Researcher: The target is a LytTR family transcriptional regulator DNA-binding domain-containing protein from Burkholderiales.

Target sequence: MLPTERKTLRWLNCGQGTEIDVIAVSEVLLFQSRDKYTTVVTADKERYVRTPLKSLVNELDPNEFWQVHRSAIIRVAAIERVTRDEIGRLQVKLRGSNERVSVSAAFAGLFRQM

Starting minibinder: QQQLQNLSEADQELLDAMDEFLDAMERNYYRVKAALERSRISRREKERILRFLRNQHRFYQELFERAYEAAAAQQ

A model of the two together, with the target as the first chain:
Amino acid sequence: MLPTERKTLRWLNCGQGTEIDVIAVSEVLLFQSRDKYTTVVTADKERYVRTPLKSLVNELDPNEFWQVHRSAIIRVAAIERVTRDEIGRLQVKLRGSNERVSVSAAFAGLFRQM
Amino acid sequence: QQQLQNLSEADQELLDAMDEFLDAMERNYYRVKAALERSRISRREKERILRFLRNQHRFYQELFERAYEAAAAQQ
Repeated sequence: MLPTERKTLRWLNCGQGTEIDVIAVSEVLLFQSRDKYTTVVTADKERYVRTPLKSLVNELDPNEFWQVHRSAIIRVAAIERVTRDEIGRLQVKLRGSNERVSVSAAFAGLFRQM
Repeated sequence: QQQLQNLSEADQELLDAMDEFLDAMERNYYRVKAALERSRISRREKERILRFLRNQHRFYQELFERAYEAAAAQQ
């Protein structure tokens, strides 16, 4: 272990109703920003944290998660397909979720064909 | 992904404004599309309006994607 080792977030203390639910980051497919909270999406349900997306992106493993929109961070391995819609916007379909995930122009370079 | 993090504050604000511009165009497109579905305007006229709006958005989408790529390459 060297001084450059950086801990990434492994557990989340999420809100669900009036309770706190502790879940593994490995279960998360999508973080989506709302007005006052961040929705934490897993295959079975949505939960909530008060941590803003900007802070979360700095605590997540960039090999596992990519920010694709000001309001969205996705699990890369969960990507089923990326397509352009009728207006030219990239859309991401995630395995295990029906949430619509748009890619902003700022992040479109992540999906350039190699 | 980190390439855009090192831009100047002014350049970051510009790119954010460009992205917000595209987001607003997208919202307006879908709002018009939904309203046209309820309208008695002819199918031909509806398609003319939507085709124009789609082409406009595609144009700005491509323009801004190239701008972001150019900004990232200067890092």

Modeller: Every structure and binding effect here is predicted, and none is measured.

Researcher: Binder Tyr30, in helix 1, grazes target Asp85, Glu86 and Ile87. Does Tyr30 to Asp disrupt association?

Modeller: Yes, predicted association is disrupted, so the starting design remains the parent sequence. Asp30 only brushes target Arg89, which loses its salt bridge to binder Asp23. An acid may be unwelcome near the target's Asp85 and Glu86.

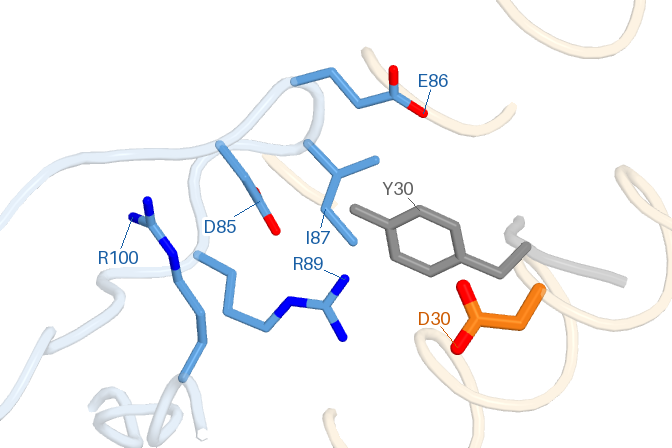
Tyr30 to Asp near target Asp85, Glu86 and Arg89, with the old side chain gray, the new orange and target residues blue. Each close-up shows one of several predicted models, with close polar atoms joined by dashes; the text goes by what most predictions agree on, which may be fewer bonds.

Researcher: Binder Asp23 and Glu26 form salt bridges with target Arg89, while Arg58, in helix 2, contacts target Glu86 and Ile87. Is binding impaired by Asp23 to Glu, Glu26 to Asp and Arg58 to Phe?

Modeller: Yes, impaired in the prediction. Asp26 keeps its bridge, but Glu23 hydrogen-bonds to target His69 instead. Phe58 lies against target Ile87 and Gly88 without arginine's bond to the Glu86 backbone. The lost polar contacts may be responsible.

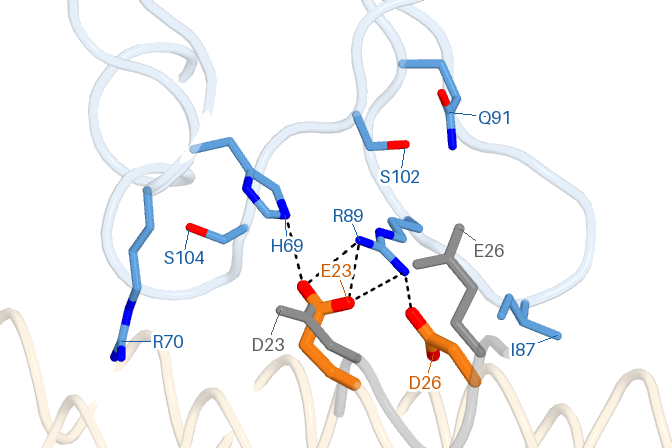
Glu26 to Asp and Asp23 to Glu, with target His69, Ile87 and Arg89.

Researcher: Glu65, in helix 2, pairs with target Arg84 and rests against target Ala105 and Ala108. How would Glu65 to Val change engagement?

Modeller: It strengthens predicted engagement and enters the parent sequence. Val65 has no lasting target contact, but binder Asp19, Leu22 and Asp23 gain contacts with target Ala106, Arg89 and His69, respectively. Perhaps helix 1 settles more favorably.

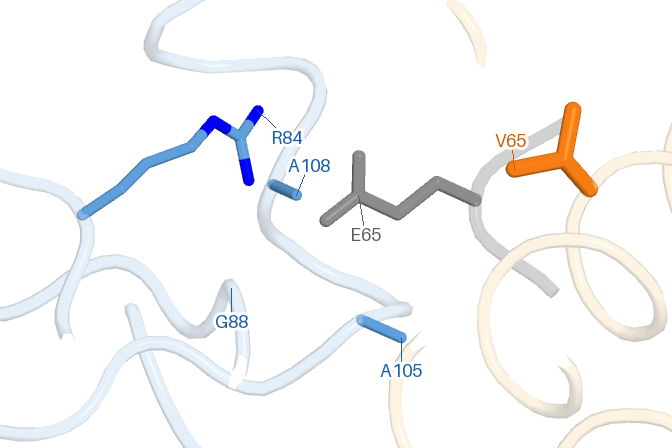
Glu65 to Val, with target Arg84, Ala105 and Ala108.

Researcher: In helix 1, Asp19 hydrogen-bonds to target Ser104, Ala105 and Ala106, and Glu26 bonds to target Arg89, Gln91 and Ser102. Binder Glu62 has no stable contact. Do Asp19 to Ser, Glu26 to Val and Glu62 to Gly disrupt association?

Modeller: No, modelled association is essentially unaffected, and the parent sequence stays. Ser19 still bonds to the target's Ala106 backbone, and Val26 lies against target Ile87 and Arg89. The contacts don't explain why losing the other bonds is tolerated.

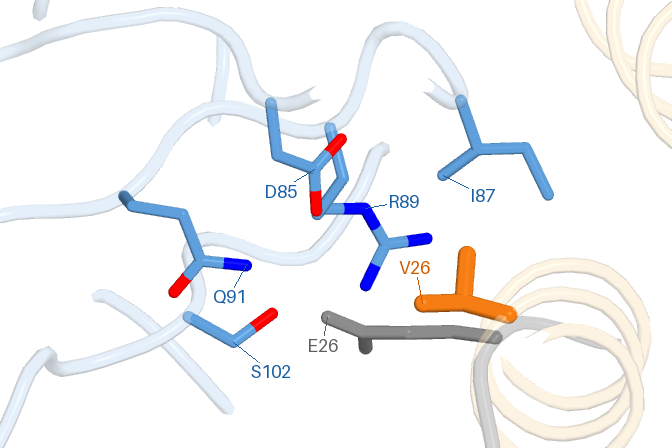
Glu26 to Val, with target Ile87, Arg89, Gln91 and Ser102.

Researcher: In helix 2, Arg54 leans on target Glu86 and Ile87, and His57 bonds to that isoleucine's backbone. Is binding impaired by Arg54 to Leu and His57 to Val, together with Glu26 to Ser?

Modeller: Yes, predicted binding is impaired. Ser26 hydrogen-bonds to target Arg89 but cannot balance its charge. Leu54 still meets target Ile87, which Val57 scarcely reaches. These shorter side chains probably sacrifice too many polar interactions.

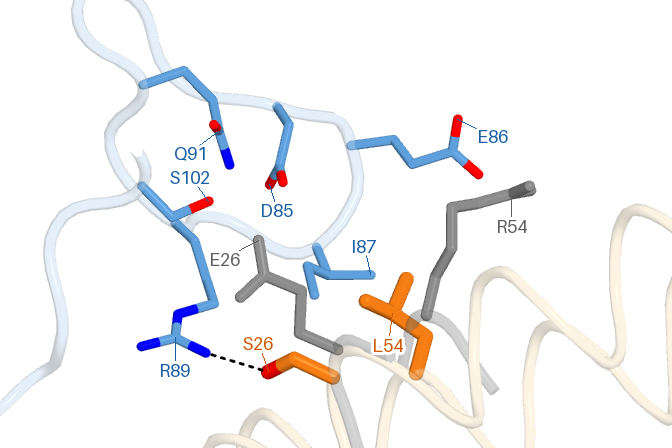
Glu26 to Ser and Arg54 to Leu, with target Glu86, Ile87 and Arg89.

Researcher: Binder Lys33 forms a salt bridge with target Glu86, which binder Arg54 and Arg58 also touch. How would Lys33 to Asn, Arg54 to Asn and Arg58 to Tyr change engagement?

Modeller: They greatly weaken predicted engagement, and the binder cannot be placed reliably. Removing positive charge around that glutamate is a plausible cause, though no edit can be singled out.

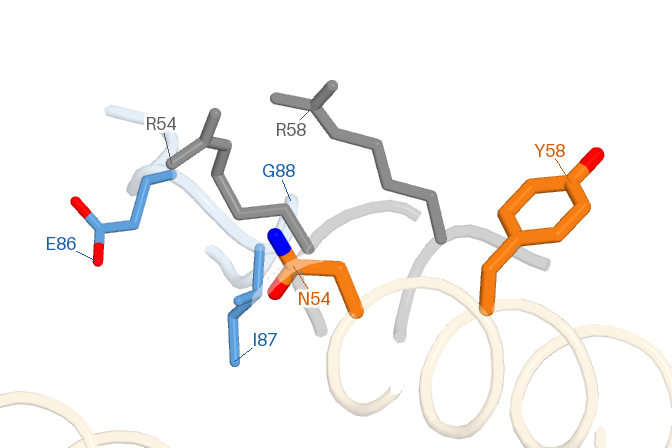
Arg54 to Asn and Arg58 to Tyr, with target Glu86, Ile87 and Gly88.

Researcher: Leu4, in the binder's N-terminal loop, grazes target Ala106. Binder His57 and Gln61 bond to the target backbone at Ile87 and Gly88. Do Leu4 to Phe, His57 to Tyr and Gln61 to Asp disrupt association?

Modeller: No, predicted association is promoted, and all three are carried forward. Phe4 rests on target Ala106, and Tyr57 lies against target Ile87 and Arg89, hydrogen-bonding to the latter. Asp61 just brushes target Ala105. The larger aromatic side chains may fit better, but their contributions aren't separable.

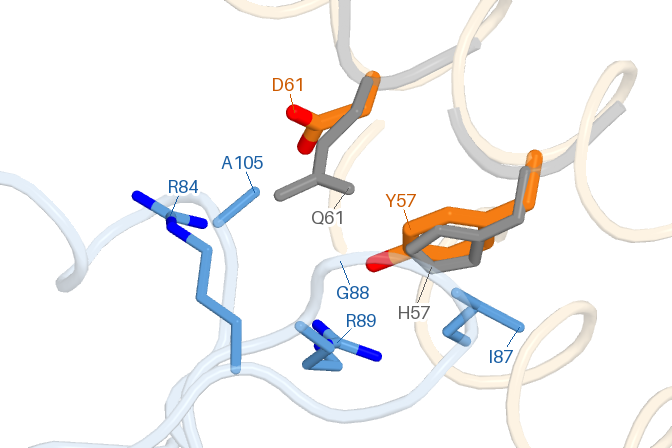
His57 to Tyr and Gln61 to Asp, with target Ile87, Gly88, Arg89 and Ala105.

Researcher: Gln2 and Ser8, in the same binder loop, and Tyr68, in helix 2, currently lack stable target contacts. Is binding impaired by Gln2 to Arg, Ser8 to Pro and Tyr68 to Ala?

Modeller: Not at all; it's predicted to be enhanced, and these join the parent sequence. Arg2 lies against target Ala106 and Phe107, and binder Gln3 gains a backbone-to-backbone hydrogen bond with that alanine. Pro8 and Ala68 make no lasting contact. The edits may together anchor the N-terminus.

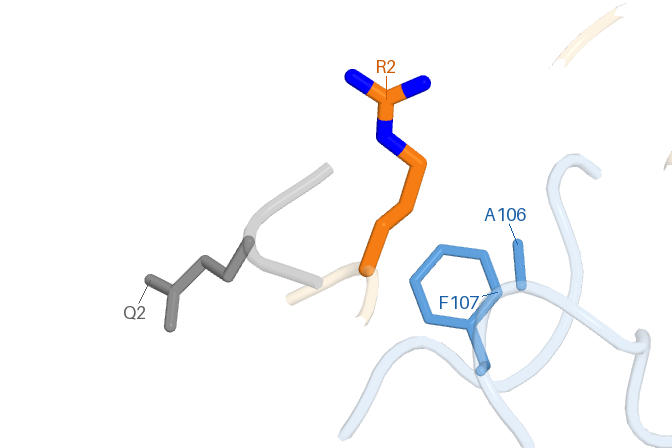
Gln2 to Arg by target Ala106 and Phe107, with the old binder overlaid on the new pose.

Researcher: Binder Glu26 retains its polar network, while loop residue Ile41 and helix 2 residue Phe59 have no regular target partner. How would Glu26 to Val, Ile41 to Met and Phe59 to Tyr change engagement?

Modeller: They weaken computed engagement. Met41 and Tyr59 also lack partners, and Val26 keeps only packing against target Ile87 and Arg89, making the lost network the likeliest cause.

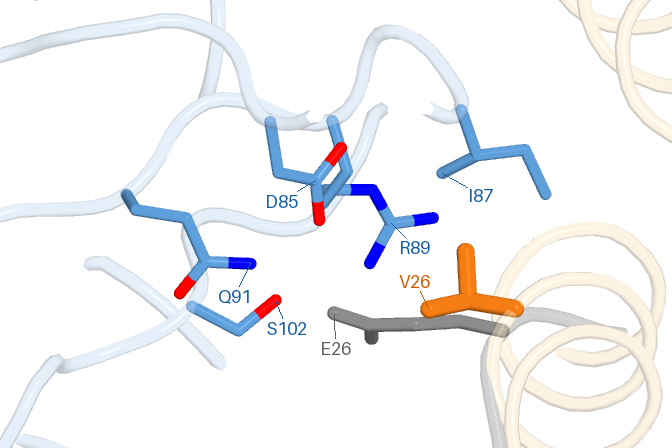
Glu26 to Val, with target Asp85, Ile87 and Arg89.

Researcher: Binder Glu20 touches target Arg70, Tyr30 now hydrogen-bonds to target Asp85, and Tyr57 to target Arg89. Do Glu20 to Ala, Tyr30 to Asn and Tyr57 to Trp disrupt association?

Modeller: Yes, predicted association is severely disrupted. Ala20 hardly reaches the target and Asn30 loses contact. Trp57 covers target Ile87, Gly88 and Arg89 without a hydrogen bond. Broader packing apparently cannot offset the combined losses.

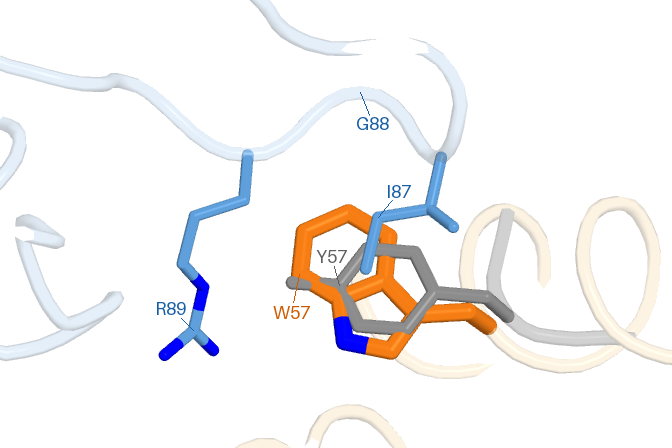
Tyr57 to Trp, with target Ile87, Gly88 and Arg89.

Researcher: Binder Gln3 bonds to target Ala106, Leu22 skims target Arg89 and Ala105, and Lys33 pairs with target Glu86. Is binding impaired by Gln3 to Arg, Leu22 to Tyr and Lys33 to Pro?

Modeller: Yes, greatly impaired in the prediction, with no dependable bound arrangement. Proline removes a charge and could distort helix 1, while tyrosine might crowd its neighbors.

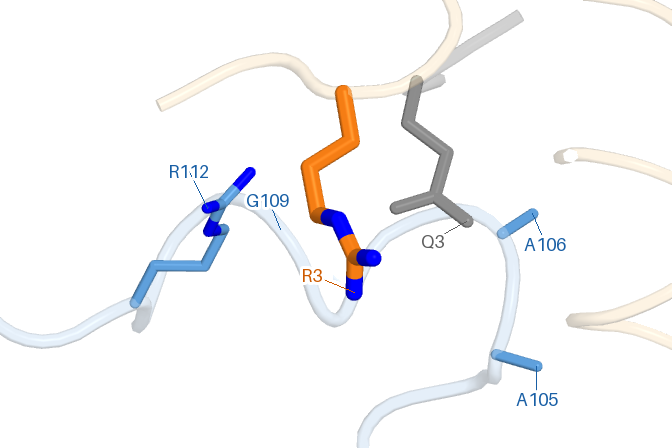
Gln3 to Arg near target Ala105 and Ala106, with the variant overlaid on the earlier pose.

Researcher: Beside the binder's Glu26 network, Arg27 sits near the similarly charged target Arg70. Binder Ala70, in helix 2, has no stable contact. How would Glu26 to Val, Arg27 to Ala and Ala70 to Glu change engagement?

Modeller: They weaken modelled engagement. Neither Ala27 nor Glu70 holds the target, and Val26 offers only packing. Any relief from charge repulsion seems too small to offset the lost bonds.

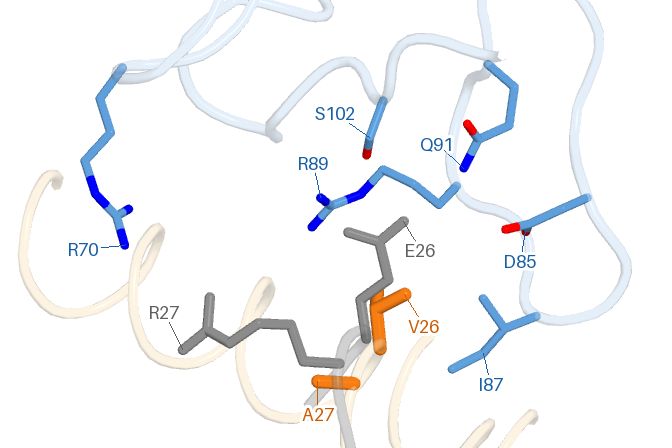
Glu26 to Val and Arg27 to Ala, with target Arg70, Ile87 and Arg89.

Researcher: Binder Asp19 bonds to the target backbone at Ala105 and Ala106, Asp23 pairs with target Arg70 and Arg89, and Lys33 with target Glu86. Do Asp19 to Glu, Asp23 to Trp and Lys33 to Met disrupt association?

Modeller: Yes, association is predicted to suffer badly, and no trustworthy placement emerges. Tryptophan and methionine cannot form those salt bridges, and the longer glutamate may fit the backbone site poorly.

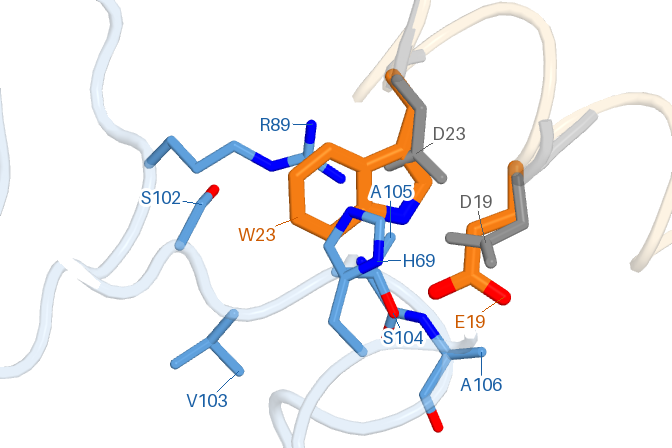
Asp19 to Glu and Asp23 to Trp near target Arg89, Ala105 and Ala106, with the variant overlaid on the earlier pose.

Researcher: Is binding impaired by Ala70 to Glu alone, at a binder position outside the interface?

Modeller: No, predicted binding is roughly preserved, and the parent sequence stays. Glu70 has no target partner either, suggesting it wasn't behind the decline when combined with Val26 and Ala27.

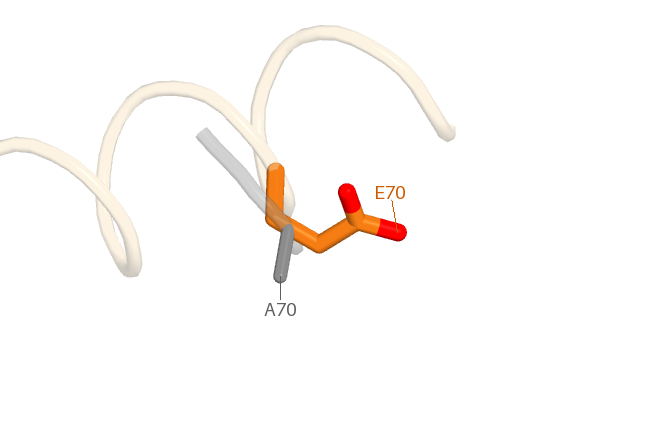
Ala70 to Glu, with no target residue close enough to draw.

Researcher: Binder Glu26 bridges to target Arg89, Tyr30 bonds to target Asp85, and binder Val65 has no lasting contact. How would Glu26 to Val, Tyr30 to His and Val65 to Glu change engagement?

Modeller: They weaken expected engagement. Val26 touches only target Ile87, His30 loses the hydrogen bond, and Glu65 doesn't regain its bridge to target Arg84. Each edit could contribute.

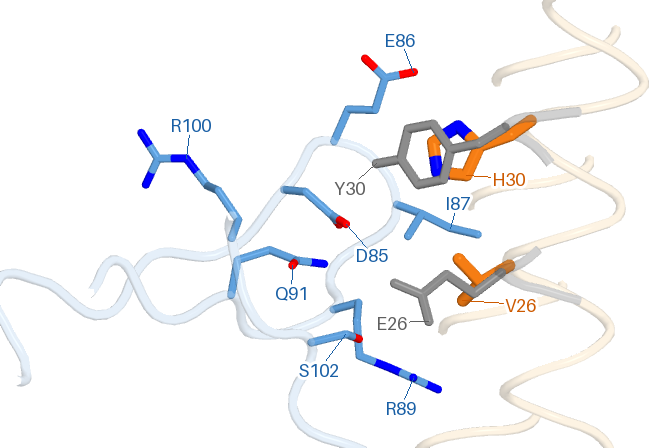
Glu26 to Val and Tyr30 to His, with target Asp85, Ile87 and Arg89.

Researcher: Binder Glu26 bonds to target Arg89, Gln91 and Ser102, but lies close to the target's acidic Asp85. Does Glu26 to Val alone disrupt association?

Modeller: Yes, predicted association is disrupted. Valine keeps the packing against target Ile87 and Arg89, so glutamate's bonds probably outweigh any repulsion here. The variant with Ser19 and Gly62 tolerates valine, perhaps through those companion edits or its earlier parent sequence.

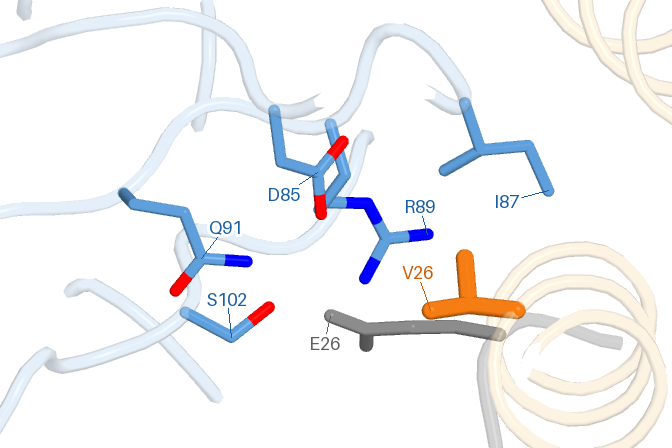
Glu26 to Val, with target Asp85, Arg89, Gln91 and Ser102.

Researcher: Which design is best overall?

Modeller: The one carrying Gln2 to Arg, Leu4 to Phe, Ser8 to Pro, His57 to Tyr, Gln61 to Asp, Glu65 to Val and Tyr68 to Ala. It is predicted to bind far better than the start, with a confidently modelled interface.

Final sequence: QRQFQNLPEADQELLDAMDEFLDAMERNYYRVKAALERSRISRREKERILRFLRNQYRFYDELFVRAAEAAAAQQ

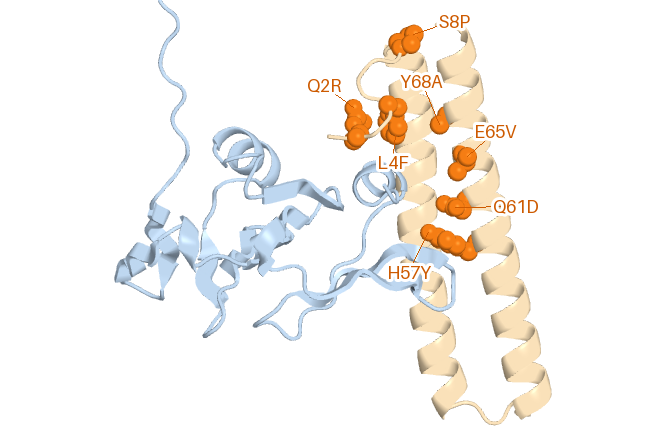
The final complex, with the target pale blue, the binder pale orange and side chains that differ from the start as orange spheres.

Researcher: What does this target want from a binder?

Modeller: The predictions favor acids along helix 1: Asp19 for the target backbone at Ala105 and Ala106, Asp23 for target Arg70 and Arg89, and Glu26 for target Arg89, Gln91 and Ser102. Around target Glu86 they favor positive side chains such as binder Lys33 and Arg54. Binder Tyr29, Tyr30 and Tyr57 supply hydrogen bonds to target Glu86, Asp85 and Arg89, respectively, while the bulky binder residues Arg2 and Phe4 cover target Ala106. Binder position 65 does better with valine than glutamate.

They disfavor aspartate at binder position 30 and, in most settings, valine at 26. Grouped edits also argue, less specifically, against stripping charge from around target Glu86, giving up the tyrosine hydrogen bonds, or putting proline in helix 1.